A tryptophan, set beside a tyrosine in a helix, was the most distinctive residue of this site. The target was an N-acetyltransferase domain-containing protein from Thermoprotei, possibly just one domain of it, and the binder was a 70-residue miniprotein. Every structure and every shift in binding came from computation, with nothing measured.

Target: MESLEEDSSSLLKVRVRIATPTDKLAVVRILRKSFTGSYRYWSIRDMDETLVLVAELGNRVVGVAEVYTSFVEGYGKVGVVYFLAVDREYRGMGIGRTLVLEAEKLFKRERCLYSAASTVASNTASQRLFRSLGYSLFTRENRVYWDLVDALSAYEDDVVMAKKL

Starting binder: MFFLSSSDFRRNRFRRANIALIFELLERGAFDDFYDTLPASEQALFLEYKADVEVFEAVDAEDEEEEEEE

Predicted starting complex, target first:
């Protein structure tokens, strides 16, 4: 957890922490409003199988990332940003960016060589976010997509986004 | 500290695809027709997936109607 005393000019700052059981309702509420169909189903059902990070603004949970690691032959340990959701009313404030950066710190501590995520072609906002963080984007025409799709559980997704840490 | 890894990519892949199909079939009202085309060994599996989805959908609809203020 980063200290606020390093940036005294910042009056309000997004904080990221590991979720606790008391966060469950807020997290599920964000996930339900962010996803539909099978994406919503898996985002909620797999909370027990992932590490859940929450972003807070003040005392309000405004964002969620579900992360895990996987070993991939040829890539080593890969940190996976499995689901990423920001409360619709708080989008455009850098919350998604902060969640990914904090996930990358965890992945580095876990000795991951890569960080990866996936999304659909129509989700241009997610693609712009990850590209801005230095991720390269790979579609099904690229070997990297197929190398990572199983580890990312990205069978419904069109774009794999990956970065060497 | 966090340690989590997938232990069986093949099983996860099939489960992910089957759940996505169940959602599509239920939205179209086509589950029963699809179900009747399956061999018996697959029918039991798809009933298990359908039941899980239906329980999930019932809880989700209930929460949307009534949210408690804190």

Each candidate was compared with the parent sequence, the best design up to that point.

## Candidate 1

F9→M, R13→V and R16→M altered the binder's first helix. The starting binder could not be placed reliably on the target, so the old residues had no known partners. The candidate scored below the parent sequence. It too lacked a dependable placement, leaving the drop unexplained.

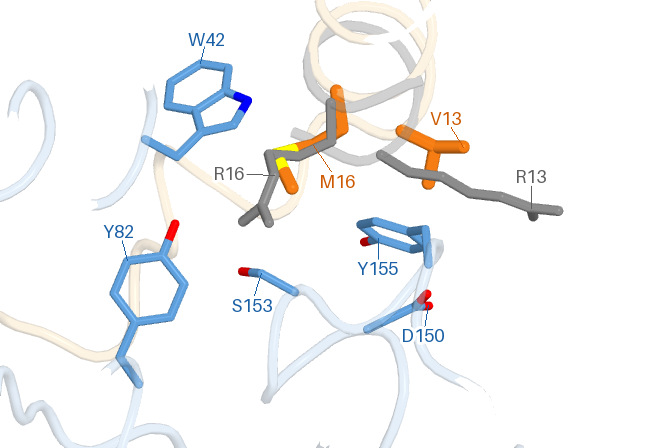
The view shows R16→M and R13→V with target W42, D150 and Y155, old side chains in gray, new ones in orange and target residues in blue. Only one of the repeated predictions is pictured each time, with dashes for its possible hydrogen bonds; the text goes by what most predictions agree on, which may be fewer bonds.

## Candidate 2

D52→Q neutralized an acid in the binder's third helix, its partners unknown. The score held about level, and the binding mode stayed unresolved.

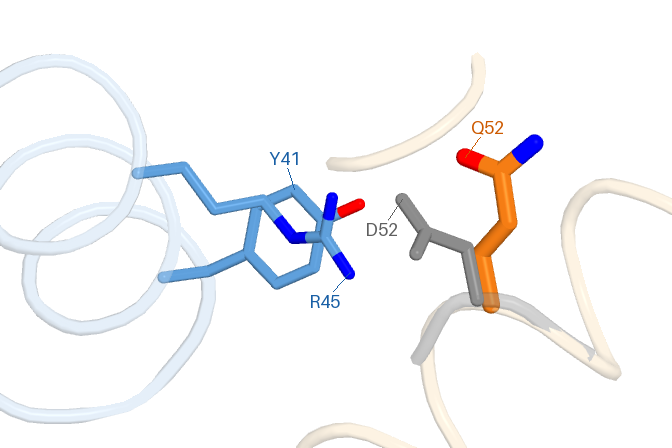
D52→Q is shown with target Y41 and R45.

## Candidate 3

F23→K replaced a first-helix ring, with no established contacts, by a flexible cation. This was a poorer predicted binder, and no trustworthy structure showed why.

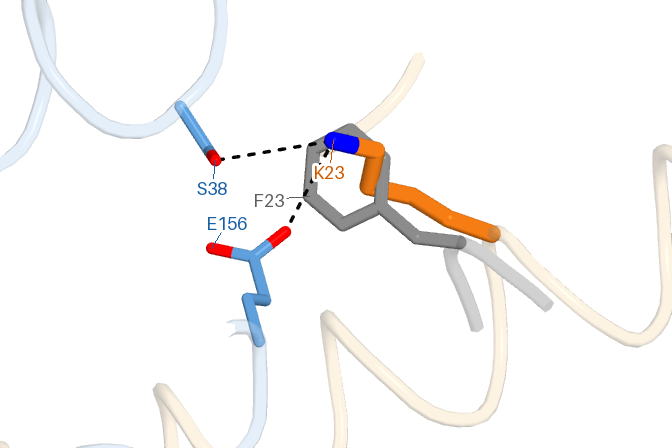
F23→K appears with target S38 and E156, the old binder overlaid on the new pose.

## Candidate 4

L4→N and F9→Q made two hydrophobic binder positions polar, while I19→L reshaped a third. None had assigned partners. The candidate scored below the parent sequence, its position still too uncertain to suggest a cause.

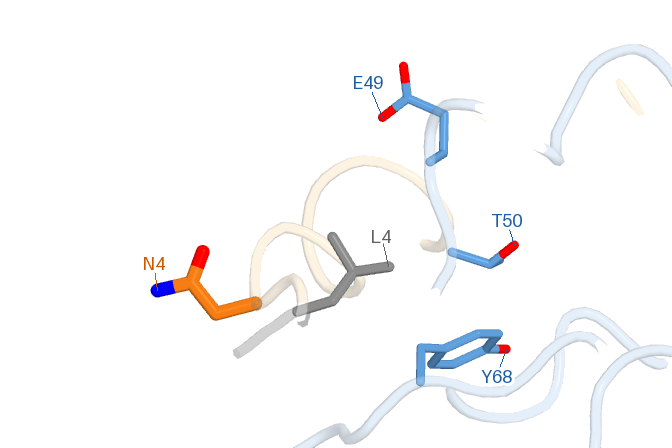
L4→N is drawn with target E49, T50 and Y68.

## Candidate 5

N12→D added negative charge to the binder's first helix, where contacts remained undefined. Predicted binding hardly moved, and no clear interface emerged.

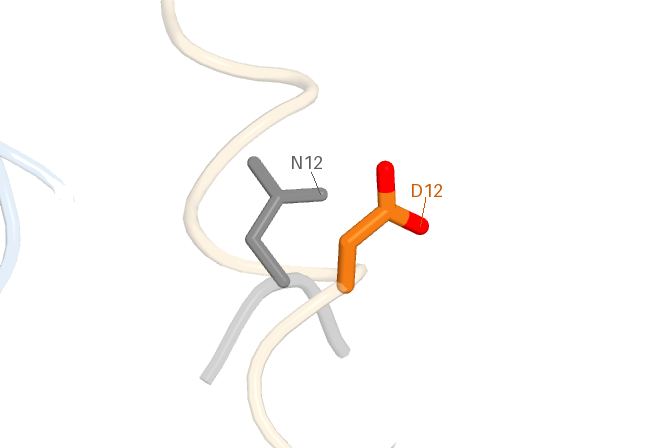
N12→D is shown with no target residue near enough to draw.

## Candidate 6

F2→Y and F9→Y added hydroxyls to two binder rings of unknown role. The candidate scored on a par with the parent sequence and was likewise not placed with confidence.

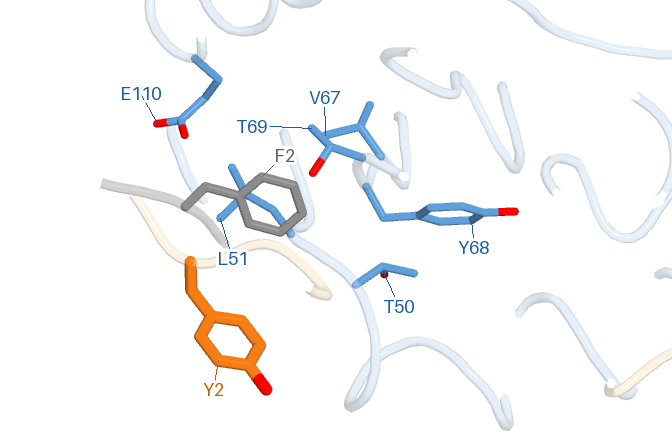
F2→Y appears with target T50, L51, Y68 and T69.

## Candidate 7

F23→Y and D60→Y put tyrosines into the binder's first and third helices, at positions without known partners. The result was a better predicted binder and became the parent sequence.

A credible interface now appeared. Binder Y23 lay against target G37, S38 and Y41, while binder Y60 covered target V28 and I44 and hydrogen-bonded through its backbone to target R32. A ring plausibly suited that aliphatic patch better than a carboxylate, though neither swap was tested alone.

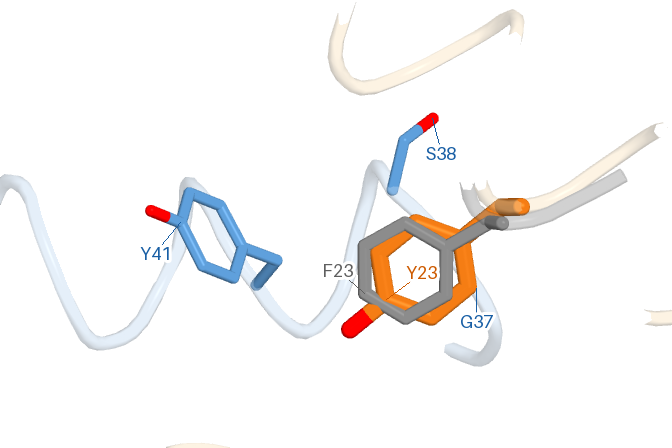
F23→Y is shown with target G37, S38 and Y41.

## Candidate 8

L4→I changed a binder loop residue resting on target L51, T69 and E110, and E48→K reversed a charge with no lasting target contact. The score was essentially unchanged.

Binder I4 met target L51, V67, Y68 and T69, so this strand surface seemed to accept either aliphatic shape. Binder K48 found no partner, and binder D52 lost its bonds to target Y41 and R45 without evident net cost.

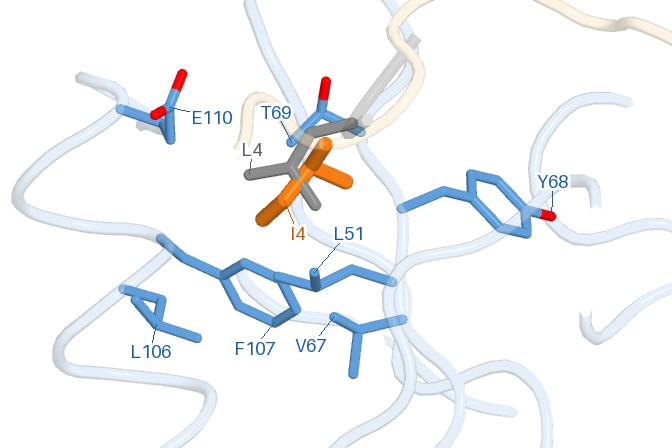
L4→I is drawn with target L51, V67, Y68 and T69.

## Candidate 9

R16→N, Y60→F and E64→T came together. Binder R16 had touched target W42 and S153, paired with D46 and hydrogen-bonded to Y82. Binder Y60 had covered target V28 and I44, and binder E64 had leaned on target R32.

The candidate scored below the parent sequence and could no longer be placed reliably. Asparagine may have been too short to cover the tryptophan, but the other swaps could equally have contributed.

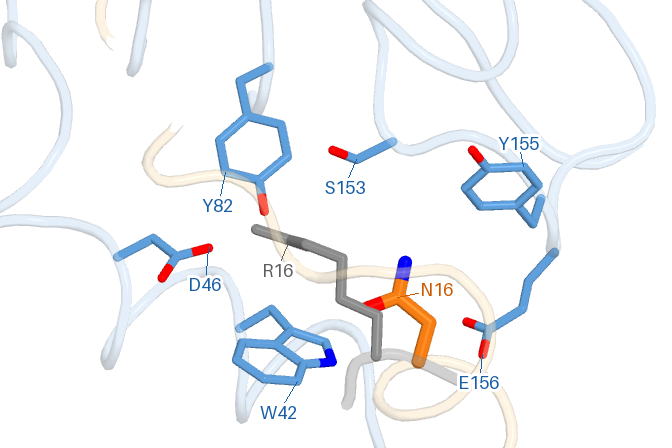
R16→N appears with target W42, D46, Y82 and S153.

## Candidate 10

R10→H, D52→L and E57→W replaced three charged binder residues. R10 had hydrogen-bonded to the backbone of target F71, D52 had engaged target Y41 and R45, and E57 had paired with target R40.

Predicted binding fell sharply, and the interface became undefined. Placing hydrophobic groups opposite two target arginines was a plausible cause, though no swap was isolated.

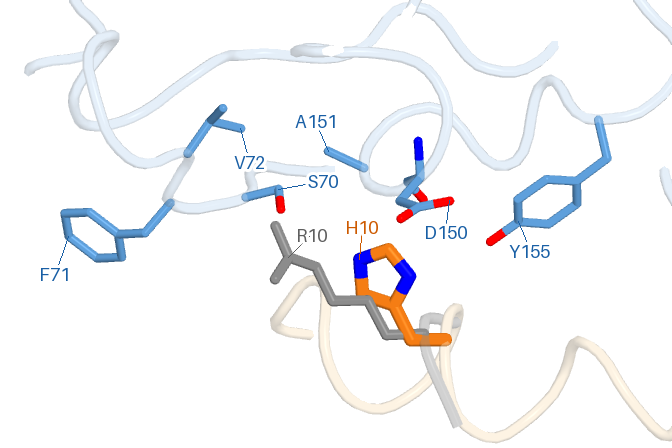
R10→H is shown with target S70, F71 and D150.

## Candidate 11

F3→M removed a binder ring lying on target L51, and D63→E lengthened an acid that grazed target R32. The candidate scored about even with the parent sequence.

Binder M3 kept no stable contact, and E63 only brushed target L25, V28 and R32. Binder Y60 gained packing on target R32, while binder M1 and F9 lost some contacts. Both swapped positions appeared peripheral in this background.

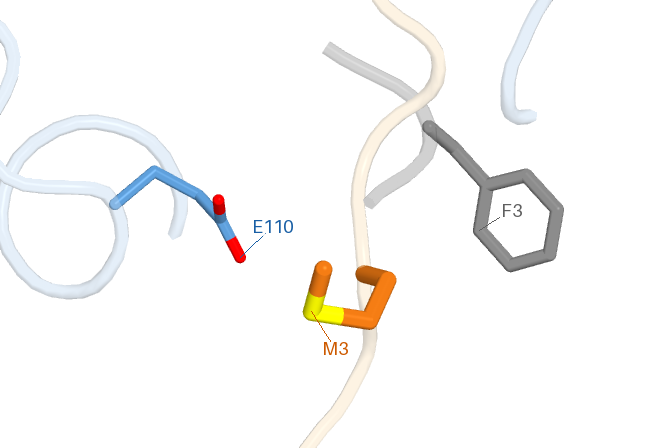
F3→M appears with target E110, the old binder overlaid on the new pose.

## Candidate 12

R16→H alone replaced the binder arginine that engaged target W42, D46, Y82 and S153. Predicted binding stayed much the same, and the swap was not retained.

Of those partners, histidine kept only W42. Covering the indole therefore seemed to matter more here than the arginine's salt bridge and hydrogen bond.

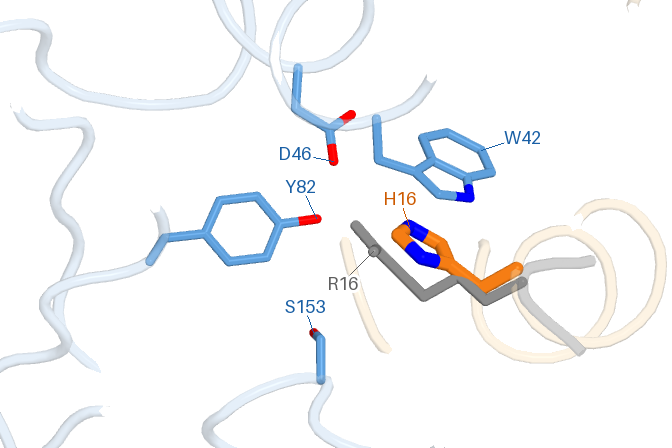
R16→H is drawn with target W42, D46, Y82 and S153.

## Candidate 13

A61→G removed a methyl group just past the binder's third helix, where alanine had no persistent target contact. The candidate scored above the parent sequence and replaced it.

The backbone of binder G61 now hydrogen-bonded to target R32, although binder M1 and F9 shed some contacts. Glycine adopts backbone angles that are unfavorable for alanine, which probably let the loop turn toward the arginine.

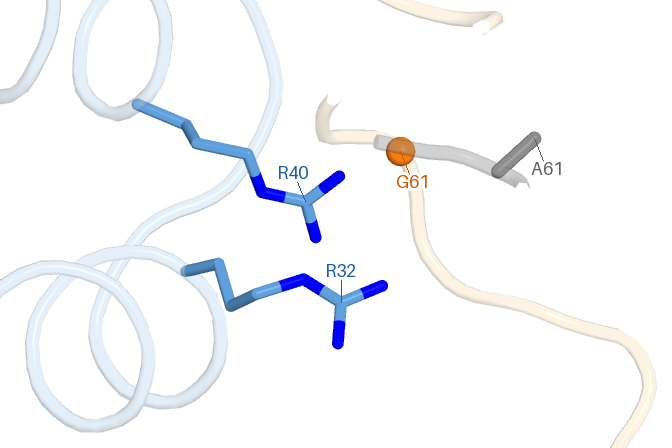
A61→G is shown with target R32 and R40.

## Candidate 14

Y23→Q, F56→N and E62→Y were combined. Binder Y23 had rested on target G37, S38 and Y41, binder F56 had spanned target R40, Y41, I44 and R45, and binder E62 had skimmed target R32 and R40.

This was a far poorer predicted binder, with no dependable placement. Small amides probably could not replace the two rings around target Y41, although the loop swap may also have hurt.

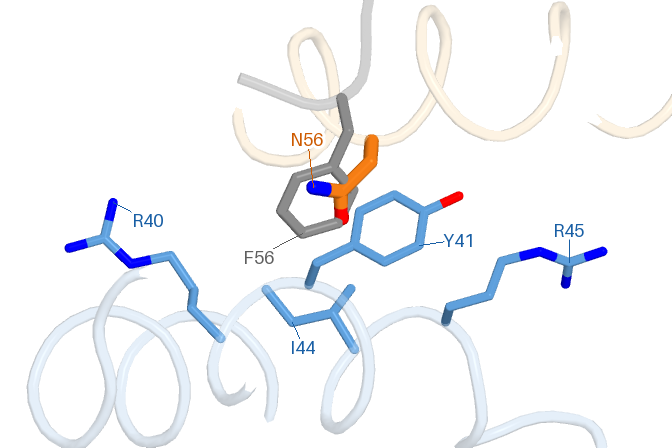
F56→N appears with target R40, Y41, I44 and R45.

## Candidate 15

R16→H was paired with D52→K. Binder R16 had engaged target W42, D46, Y82, S153 and Y155, while binder D52 hydrogen-bonded to target Y41 and formed a salt bridge with R45. The candidate scored below the parent sequence.

Binder H16 still covered target W42 and Y155, but K52 hardly reached target Y41, and binder R15 lost its hydrogen bond to that tyrosine. Because R16→H had been neutral in the previous parent sequence, a lysine facing target R45 was the likelier liability.

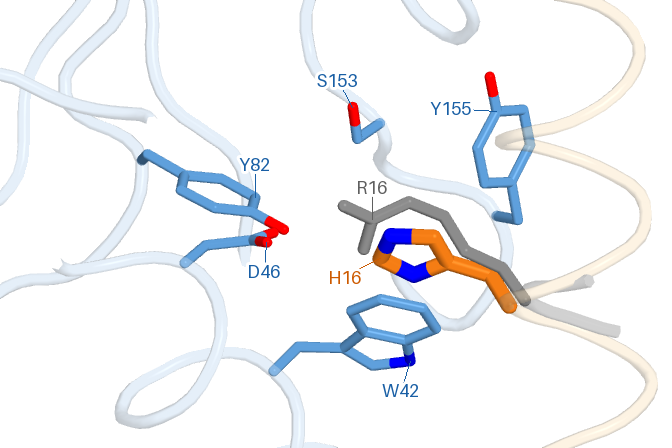
R16→H is shown with target W42, D46, Y82 and Y155.

## Candidate 16

I19→V shortened a binder side chain lying on target Y41 and W42, and Y23→H put a smaller ring where tyrosine met target G37, S38 and Y41. The score dropped far below that of the parent sequence, and the binding mode was again uncertain. Together, the swaps may have left too little nonpolar surface against the target's aromatic pair.

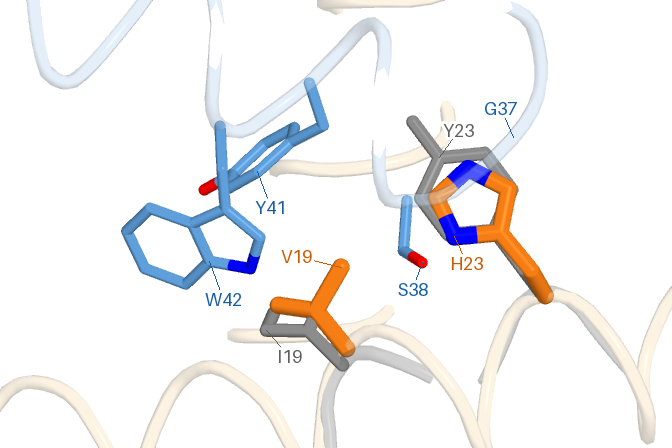
Y23→H and I19→V are drawn with target G37, S38, Y41 and W42.

## Candidate 17

N12→K, R16→H and E62→D were made together. Binder N12 had no regular partner, R16 held target W42, D46 and their neighbors, and E62 lightly touched target R32 and R40. The candidate was a far better predicted binder and became the parent sequence.

The binder shifted on the target. Its K12 took over the salt bridge to target D46, H16 covered target W42 and Y155, and D62 paired with target R40. Binder M1 gained packing on target Y68, T69 and E110, while binder R15 lost its bond to target Y41. Dividing the arginine's roles between lysine and histidine may have helped, but the gain belonged to all three swaps jointly.

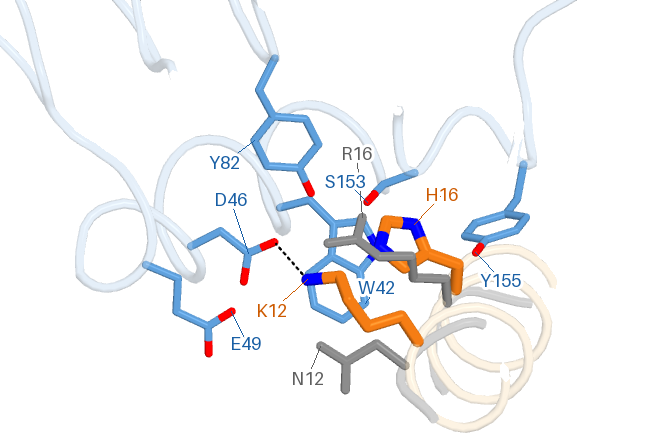
R16→H and N12→K appear with target W42, D46 and Y155.

## Candidate 18

F2→L changed a binder residue that lay on target E49 and T50 and made backbone hydrogen bonds to T69. V55→A trimmed one with no sustained target contact. The candidate scored below the parent sequence.

Binder L2 merely grazed target L51, and A55 remained without a partner. Binder L4 lost its contacts with target S70 and A151, although binder K12 gained target S153. The ring may have held the binder's N-terminus against the target strand, though an indirect effect of V55→A remained possible.

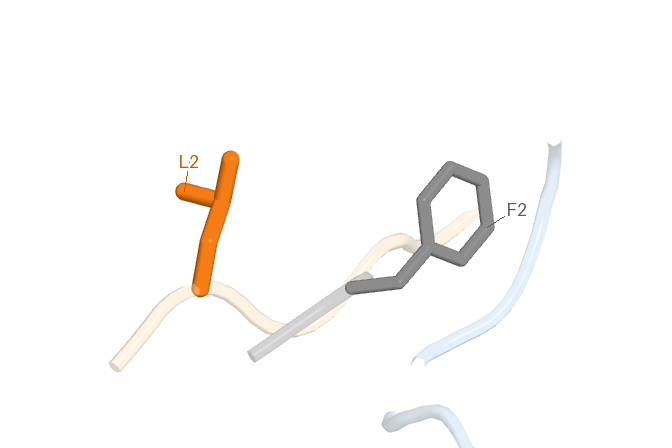
F2→L is shown with the old binder overlaid on the new pose and no target residue near enough to draw.

## The resulting design

Candidate 17 was the best overall, carrying N12→K, R16→H, F23→Y, D60→Y, A61→G and E62→D. It scored far above the start and had a confidently modelled interface.

Final binder: MFFLSSSDFRRKRFRHANIALIYELLERGAFDDFYDTLPASEQALFLEYKADVEVFEAVYGDDEEEEEEE

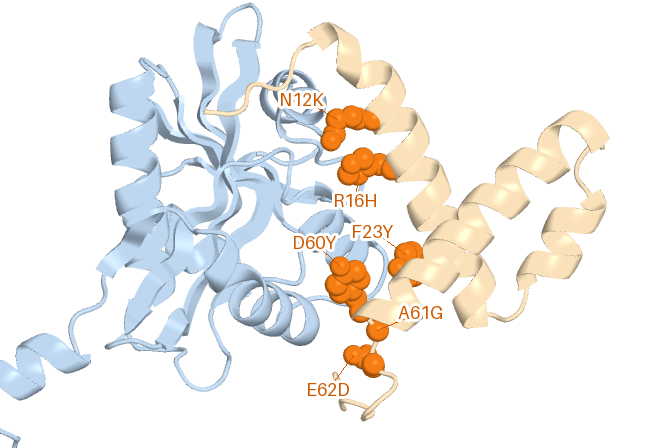
The whole complex is shown with the target in pale blue, the binder in pale orange and side chains differing from the start as orange spheres.

The predictions favored broad, largely aromatic cover for the target's helical surface: binder I19, Y23 and F56 around target Y41, binder H16 or an arginine on target W42, and binder Y60 over target V28 and I44. At the binder's N-terminus, they favored hydrophobic M1, F2 and L4, with backbone bonds to target T69.

Complementary charges bordered this core. Binder K12 and R13 met target D46 and D150, binder D52 met target R45, and binder E57 and D62 met target R40. Glycine at binder position 61 offered its backbone to target R32.

The predictions disfavored lysine at binder position 23 and, on evidence from combined swaps, smaller side chains at 2, 19, 23 and 56, or cationic and hydrophobic replacements for the acids facing the target's arginines.